A phenylalanine on a β-strand, set among lysines and arginines, is the landmark of this site on a putative RNA polymerase II transcriptional coactivator from Hymenostomatida. The binder is a helical miniprotein of 77 residues. All structures and binding effects here are computed predictions, not measurements.

Target: MSQSQQKEKTDQSLQKQKKTEKPEIKPKKQSDGSLYFDLDDKKRVSIRKFKGKLYIDVREFYEKDGDMLPGKKGIALTLSNWEQLKGIINNIDDAIVELD

Starting binder: MSEKVKIVEEFIEELKNAKDEEEWDSAMMNYEMFFAEEPEYEDVYEFLDENDYSGDPEKRKKFIEKLEKFKEKLENQ

Here is the predicted structure of the unmutated complex.
């Protein structure tokens, strides 16, 4: 293979990896500086830092006076909980099919 | 003063200093999240679950009074 052909293959592979790894959805920012993604019009996944720890918070939000505020219904995951959840995501998909 | 009592005291002070509902709700969420994940705070978490801490300003004032008494019980352990 010529040096030009090897460079083109490498460049195309790198661009594919870059493009497929690039997030298509950017998080939004809450007033307290935490980040979030909407799951629907009431539910958010938030990334919060408190007392030196990171949490992934899945929570219902409510509207008051034009502001969206966190509600009591939710749960915060530690980074360890999050890693565990990521590790079983495909198994959850399989379980959904099984139970359906 | 134990670390547990210090953290509960910090919580009380943040609630007292909350200027509006957003600051109040943010403090409640942050501390509830922390207490839920720390085994030595299980009794504090249960206290939050058992007591009404939402609603109008009078209910919030009464919640702080209950929380201060709860802290005193912790100090006497």
């Amino acid at each position: 293979m010529s040096q030009s052909q090897q460079k083109e293959k490498t460049d195309q592979s790198l661009q594919k990896q870059k493009k497929t790894e690039k997030p298509e959805i950017k998080p939004k920012k809450q007033s307290d500086g935490s980040l979030y993604f909407d799951l629907d019009d009431k539910k958010r996944v938030s990334i919060r830092k408190f007392k030196g720890k990171l949490y992934i918070d899945v929570r219902e939000f409510y509207e008051k006076d034009g502001d969206m505020l966190p509600g009591k219904k939710g749960i915060a995951l530690t980074l360890s909980n999050w890693e565990q959840l990521k590790g079983i995501i495909n198994n959850i998909d399989d379980a959904i099919v099984e139970l359906d | 003063m134990s670390e547990k009592v210090k953290i509960v005291e910090e919580f009380i002070e943040e609630l007292k200093n909350a200027k509006d509902e957003e600051e109040w709700d943010s403090a409640m969420m942050n501390y509830e999240m922390f207490f839920a994940e720390e085994p030595e705070y299980e009794d504090v978490y249960e206290f939050l679950d058992e007591n009404d801490y939402s609603g109008d300003p009078e209910k919030r004032k009464k919640f702080i009074e209950k929380l201060e008494k709860f802290k005193e019980k912790l100090e006497n352990q």

Each candidate is made from, and compared with, the best design so far, called the parent sequence. Edited residues belong to the binder, and the residues they contact belong to the target.

What does E21P+E22Y+M29Y+N30Q do? In helix 2, Glu21 pairs with Lys64, Glu22 touches Ser31 and Leu69, Met29 lies against Arg48, Arg59 and Pro70, and Asn30 meets Phe50.

Result: Predicted binding is reduced, and the parent sequence stays. The candidate has no reliable pose, so no edit can be singled out.

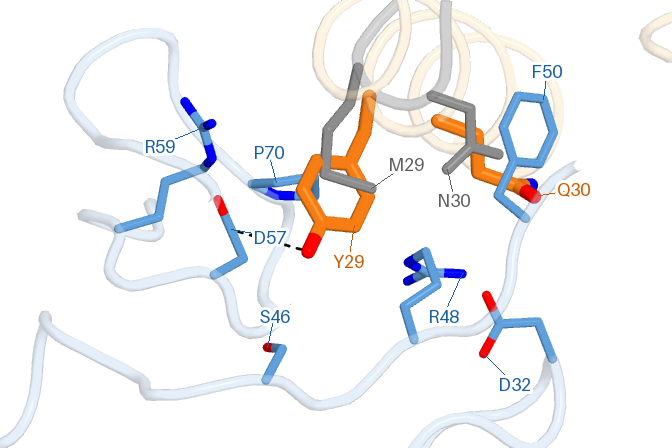
M29Y and N30Q near target Arg48, Phe50, Arg59 and Pro70, with old side chains gray, new ones orange and target residues blue. Here and below, any dashes link polar atoms that lie close in one sampled model; the discussion ignores those that don't recur across predictions.

How does E21L+D25V+N76L fare? Glu21 forms a salt bridge with Lys64, Asp25 hydrogen-bonds to Tyr62, and Asn76 in helix 4 has no lasting contact.

Result: Predicted affinity increases, and all three edits are kept. Leu21 rests on Lys64 and Leu69, Val25 on Pro70, and Leu76 on nothing. Binder Ser26 and Asn30 gain hydrogen bonds to Arg48. Nonpolar side chains probably suit the target's Leu69–Pro70 patch.

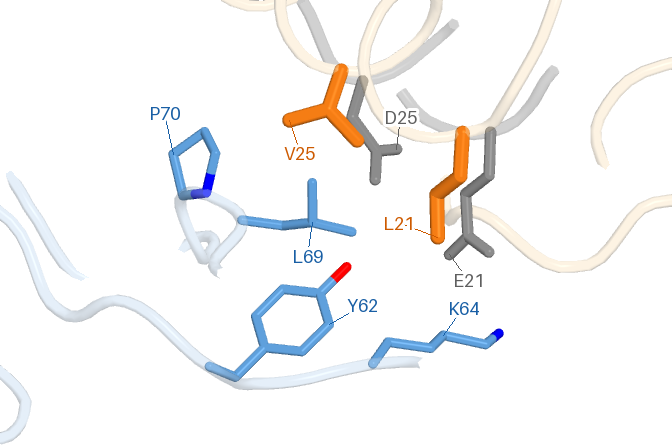
E21L and D25V beside target Tyr62, Lys64, Leu69 and Pro70.

What follows from E22Y+M29E+N30W? Glu22 touches Ser31 and Leu69, Met29 covers Arg48, Arg59 and Pro70, and Asn30 contacts Arg48 and Phe50.

Result: Predicted binding is essentially unchanged, so the edits are dropped. The pose shifts: Tyr22 reaches Gln30, Glu29 pairs with Lys72, and Trp30 spreads over Phe50 and Tyr55. Losses, including binder Glu38's salt bridge to Lys53, may offset these gains.

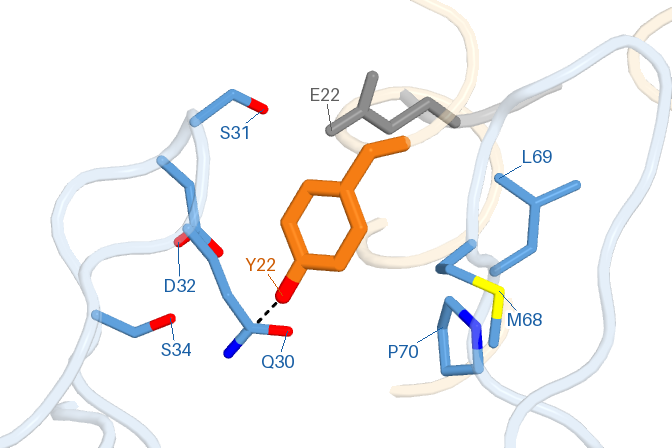
E22Y near target Gln30, Asp32 and Pro70.

Does shortening two acids, E10D+E37D, matter? Glu10 in helix 1 pairs with Lys51, and Glu37 in helix 2 leans on Thr78.

Result: Predicted affinity holds level, and the parent sequence remains. Asp37 still touches Thr78, while Asp10 loses Lys51, suggesting that this salt bridge is dispensable.

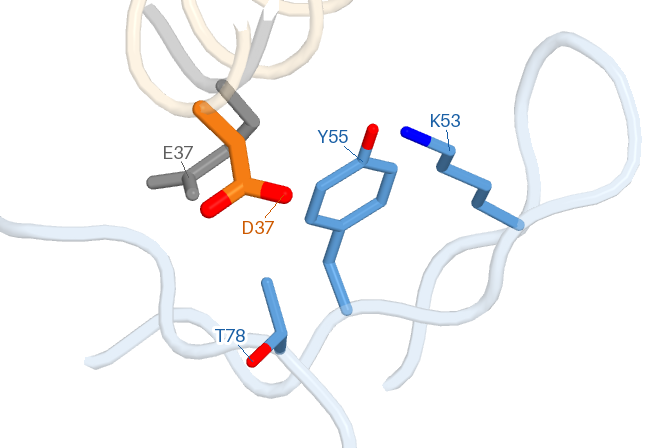
E37D near target Lys53, Tyr55 and Thr78.

What about E22L+S26N+E38R? Glu22 contacts Ser31 and Leu69, Ser26 hydrogen-bonds to Asp32 and Arg48, and the loop residue Glu38 pairs with Lys53.

Result: The candidate leaves predicted binding about the same and is set aside. Leu22 keeps Leu69, but Asn26 only grazes its partners. Arg38 hydrogen-bonds to Tyr55 while facing the like charge of Lys53. Binder Glu37 takes over the salt bridge, which may cushion the reversal.

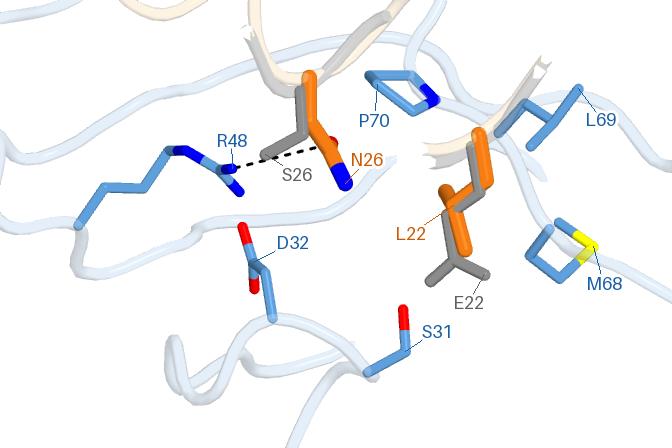
E22L and S26N near target Asp32, Arg48 and Leu69.

What does E22K do alone? Glu22 hydrogen-bonds to Ser31, touches Leu69 and sits close to the acidic Asp67.

Result: Predicted binding is improved, and E22K joins the parent sequence. Lys22 keeps Leu69 and forms a salt bridge with Asp67, probably turning repulsion into attraction.

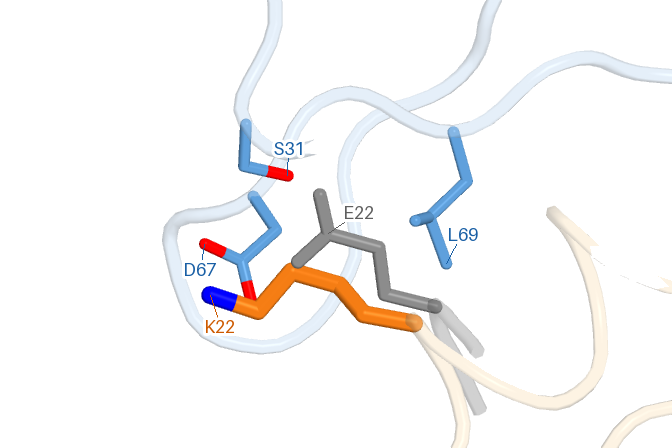
E22K beside target Ser31, Asp67 and Leu69.

How does E38N compare? Glu38, just past helix 2, pairs with Lys53.

Result: Predicted affinity decreases, and Glu38 stays. The shorter, neutral Asn38 makes no lasting contact, so the lost charge pair is the likely cause.

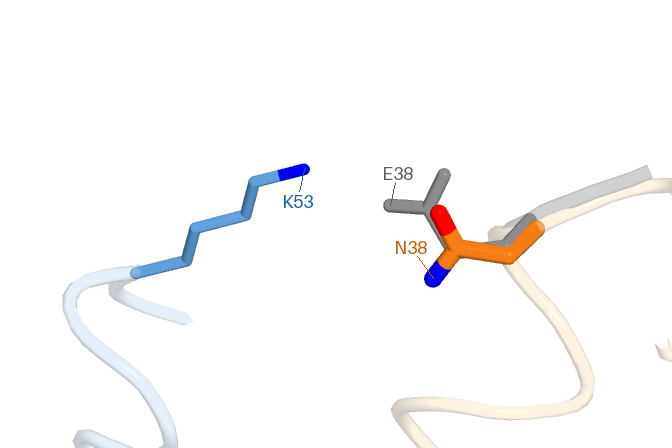
E38N near target Lys53.

What happens with E10D+L21V+Y31F+F34R? Glu10 pairs with Lys51, Leu21 rests on Lys64 and Leu69, and Tyr31 and Phe34 in helix 2 both lie against Phe50 and Lys51.

Result: This candidate is discarded, as predicted binding is reduced. Val21 keeps its partners, but Asp10 and Phe31 lose theirs. Arg34 touches Phe50 while bringing positive charge near Lys51, and binder Glu38 loses Lys53. Repulsion and poorer aromatic packing may both contribute.

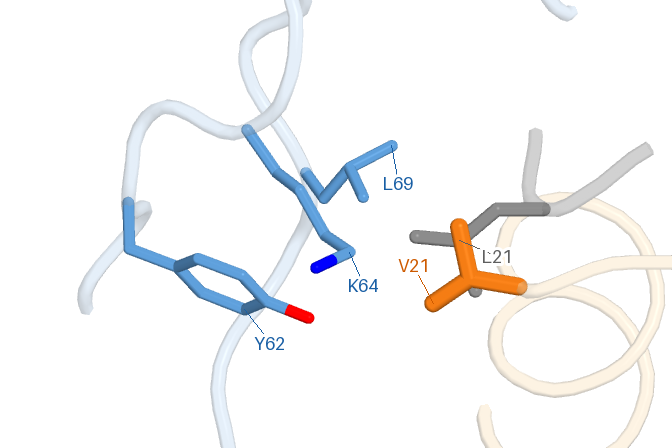
L21V beside target Tyr62, Lys64 and Leu69.

What does E37P do at the end of helix 2? Glu37 leans on Thr78.

Result: Predicted affinity increases, and the edit is adopted. Pro37 still touches Thr78, while binder Met29 gains Asp57 and Met33 trades Ala76 for Phe50. The rigid ring may reseat the helix, though the contacts give no clear explanation.

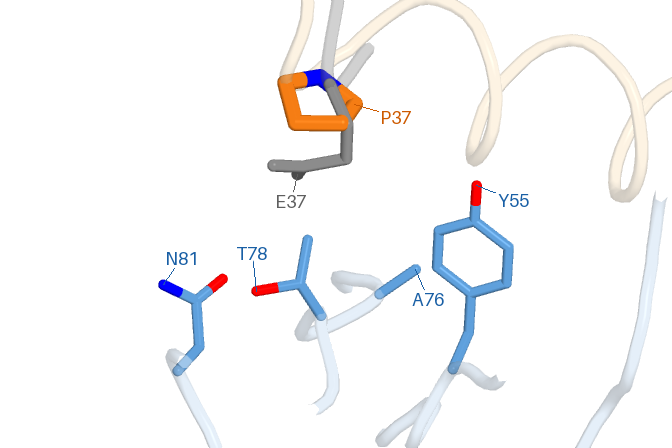
E37P near target Tyr55, Ala76, Thr78 and Asn81.

And A36E+P37N? Ala36 has no lasting contact, and Pro37 touches Thr78.

Result: Predicted binding is improved, and both edits carry forward. Glu36 brushes Ile75 and Ala76. Asn37 lies against Tyr55 and Thr78 and hydrogen-bonds to the Ala76 backbone. An amide plausibly suits this strand, although neither edit is tested separately.

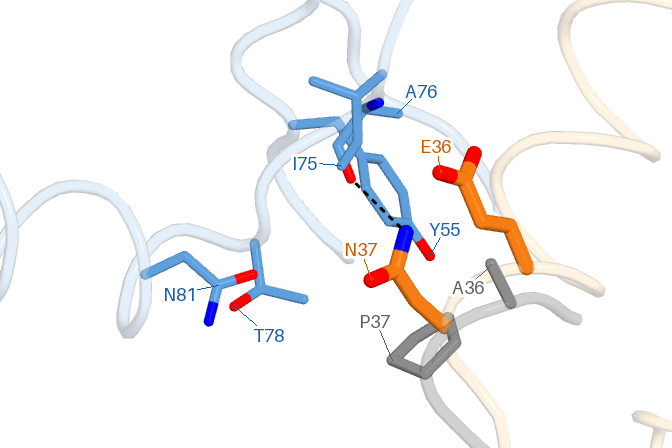
A36E and P37N beside target Tyr55, Ile75, Ala76 and Thr78.

How does S26K+N30I+E36Y+D49W fare? Asn30 rests on Phe50. The others make only light contact: Ser26 with Asp32, Glu36 with Ile75 and Ala76, and Asp49 in helix 3 with Lys72.

Result: Predicted affinity decreases, so the parent sequence stands. Lys26 meets Asp32, Ile30 meets Phe50 and Tyr36 meets Ile75, while Trp49 finds no partner. These contacts do not explain the decline.

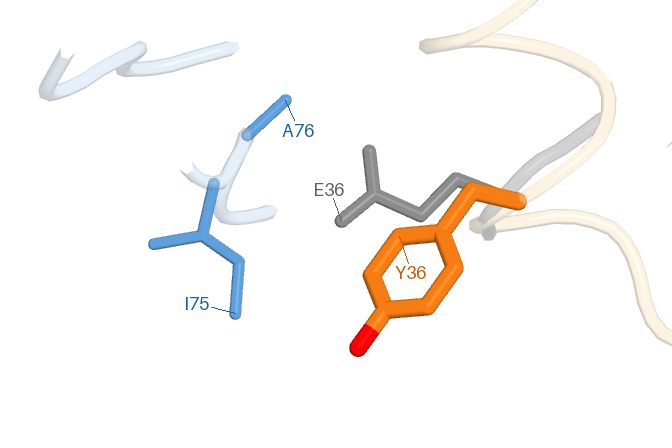
E36Y beside target Ile75 and Ala76.

What does E36I do alone? Glu36 lightly touches Ile75 and Ala76.

Result: Predicted binding is reduced, and Glu36 is retained. Ile36 grazes the same pair and a few contacts appear elsewhere, so the cause is unclear. An acid may simply suit this lysine- and arginine-rich surface.

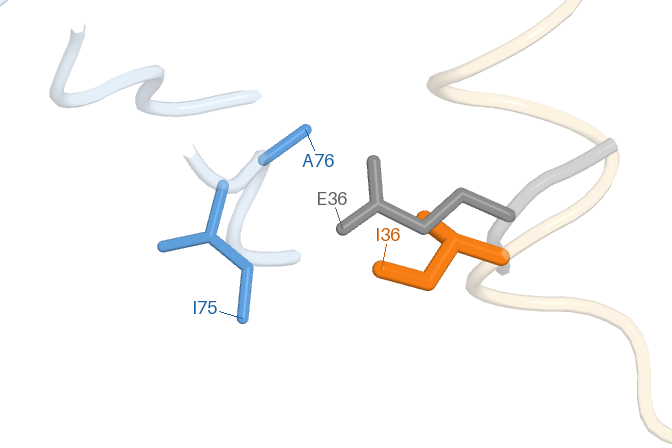
E36I beside target Ile75 and Ala76.

What comes of V25I+Y31R+E38A? Val25 sits on Pro70, Tyr31 on Phe50, and Glu38 pairs with Lys53.

Result: Predicted affinity decreases sharply, and the edits are rejected. Ile25 and Arg31 keep those partners, but Arg31 puts positive charge near Lys51 and Ala38 loses Lys53. Binder Glu10 and Phe34 also let go of Lys51. A poorer charge match probably contributes.

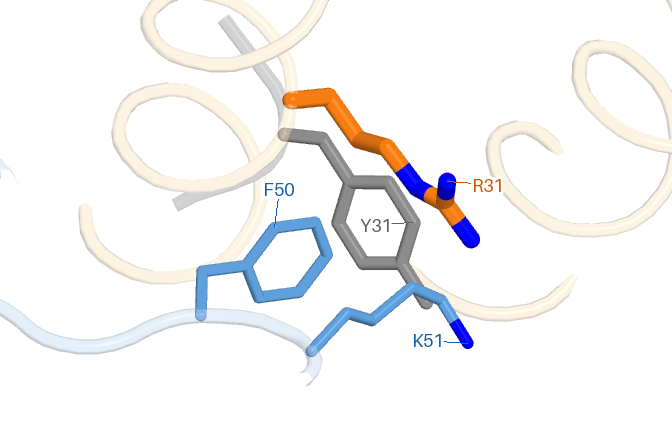
Y31R beside target Phe50 and Lys51.

Does S54D matter? Ser54, in the loop after helix 3, has no lasting contact.

Result: Predicted binding is effectively unchanged, and the edit is not kept. Asp54 finds no partner either.

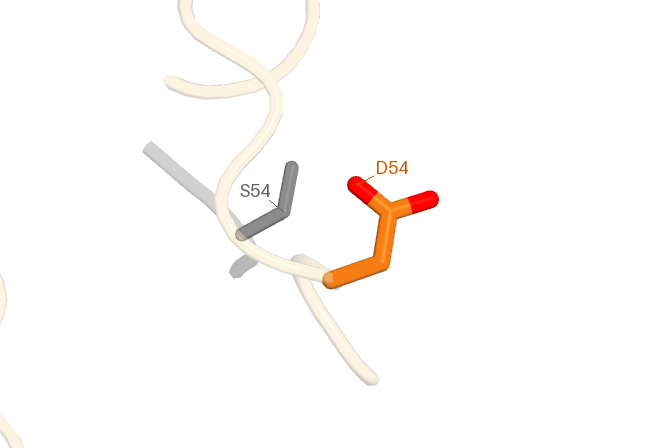
S54D, with no target residue close enough to be drawn.

What about L48I+D49M+S54D+K59V? Asp49 brushes Lys72, while Leu48 in helix 3, Ser54 and Lys59 in helix 4 have no regular partners.

Result: Predicted affinity increases, and all four edits enter the parent sequence. Met49 lies against Lys72 and makes a backbone hydrogen bond with it, Ile48 grazes it, and Asp54 now hydrogen-bonds to Tyr62. Val59 touches nothing. Binder Ser26 gains bonds to Arg48, while Lys22 loses Asp67. Since S54D alone was neutral, any benefit from it seems to need the other edits.

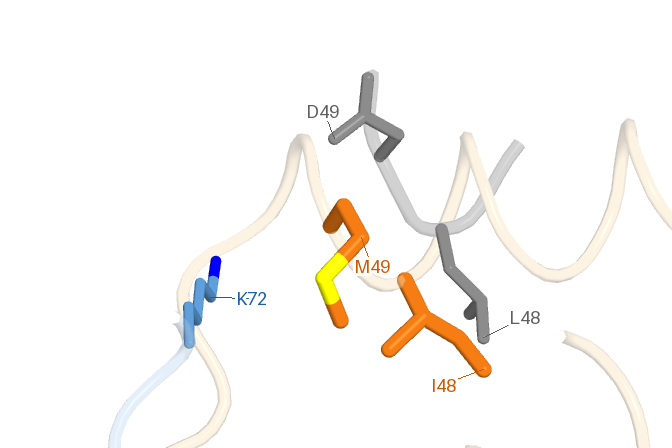
L48I and D49M beside target Lys72.

How does I7T+E10L+E36R+M49F compare? Ile7 in helix 1 brushes Lys51, and Glu10 pairs with it. Glu36 now rests on Ile75 and Ala76, bonding to the Ala76 backbone, and Met49 holds Lys72.

Result: Predicted binding is greatly reduced, leaving the parent sequence in place. Thr7 and Leu10 only skim Lys51, Arg36 hardly reaches Ile75, and Phe49 loses Lys72. Binder Ser26 also loses Asp32. Weakening several anchors while adding positive charge is a plausible cause.

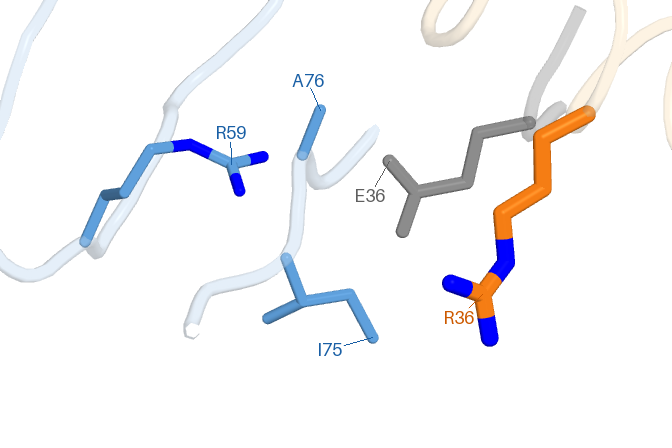
E36R near target Arg59, Ile75 and Ala76.

What does M49F+D54V do? Met49 holds Lys72, and Asp54 hydrogen-bonds to Tyr62.

Result: Predicted affinity decreases, and neither edit is kept. Phe49 merely grazes Lys72, Val54 cannot make the side-chain hydrogen bond, and binder Ser26 again loses Asp32. Flexible methionine may fit along the lysine better than a ring does.

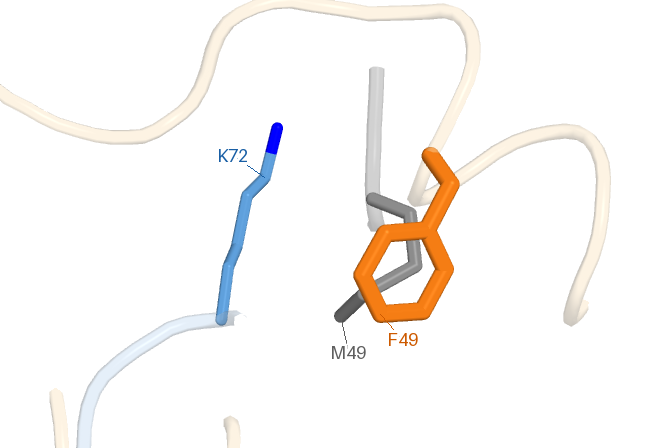
M49F beside target Lys72.

The best design overall carries E21L+E22K+D25V+A36E+E37N+L48I+D49M+S54D+K59V+N76L. Its predicted binding is greatly improved over the start, and its interface is modelled with confidence.

Final binder: MSEKVKIVEEFIEELKNAKDLKEWVSAMMNYEMFFENEPEYEDVYEFIMENDYDGDPEVRKKFIEKLEKFKEKLELQ

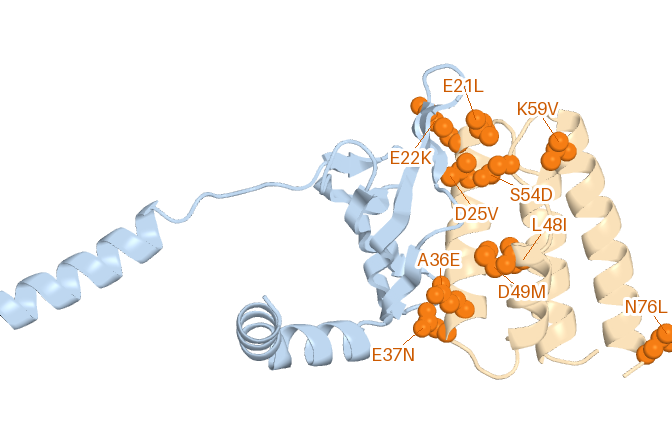
The final complex, with the target pale blue, the binder pale orange and side chains that differ from the start as orange spheres.

The predictions favor an interface carried by binder helix 2. Its Met29, Tyr31, Met33 and Phe34 cover the target's Arg48–Phe50 surface, with the small polar Ser26 and Asn30 bonding to Arg48. Nonpolar Leu21 and Val25 suit the target's Leu69 and Pro70. Lysine is preferred to glutamate at binder position 22, although its salt bridge does not persist.

At the helix's far end, the predictions favor Glu36 and Asn37 against the target's Ala76 strand, and an acid at 38 for target Lys53. Binder Met49 and Asp54 add contacts with target Lys72 and Tyr62, while Glu10's pairing with Lys51 appears less important.

Judging mostly from combined edits, the predictions argue against arginine at binder positions 31 and 34 near target Lys51, and against aromatic rings at 49. They also disfavor replacing Glu36 with isoleucine, tyrosine or arginine, or leaving target Lys53 without an acidic partner.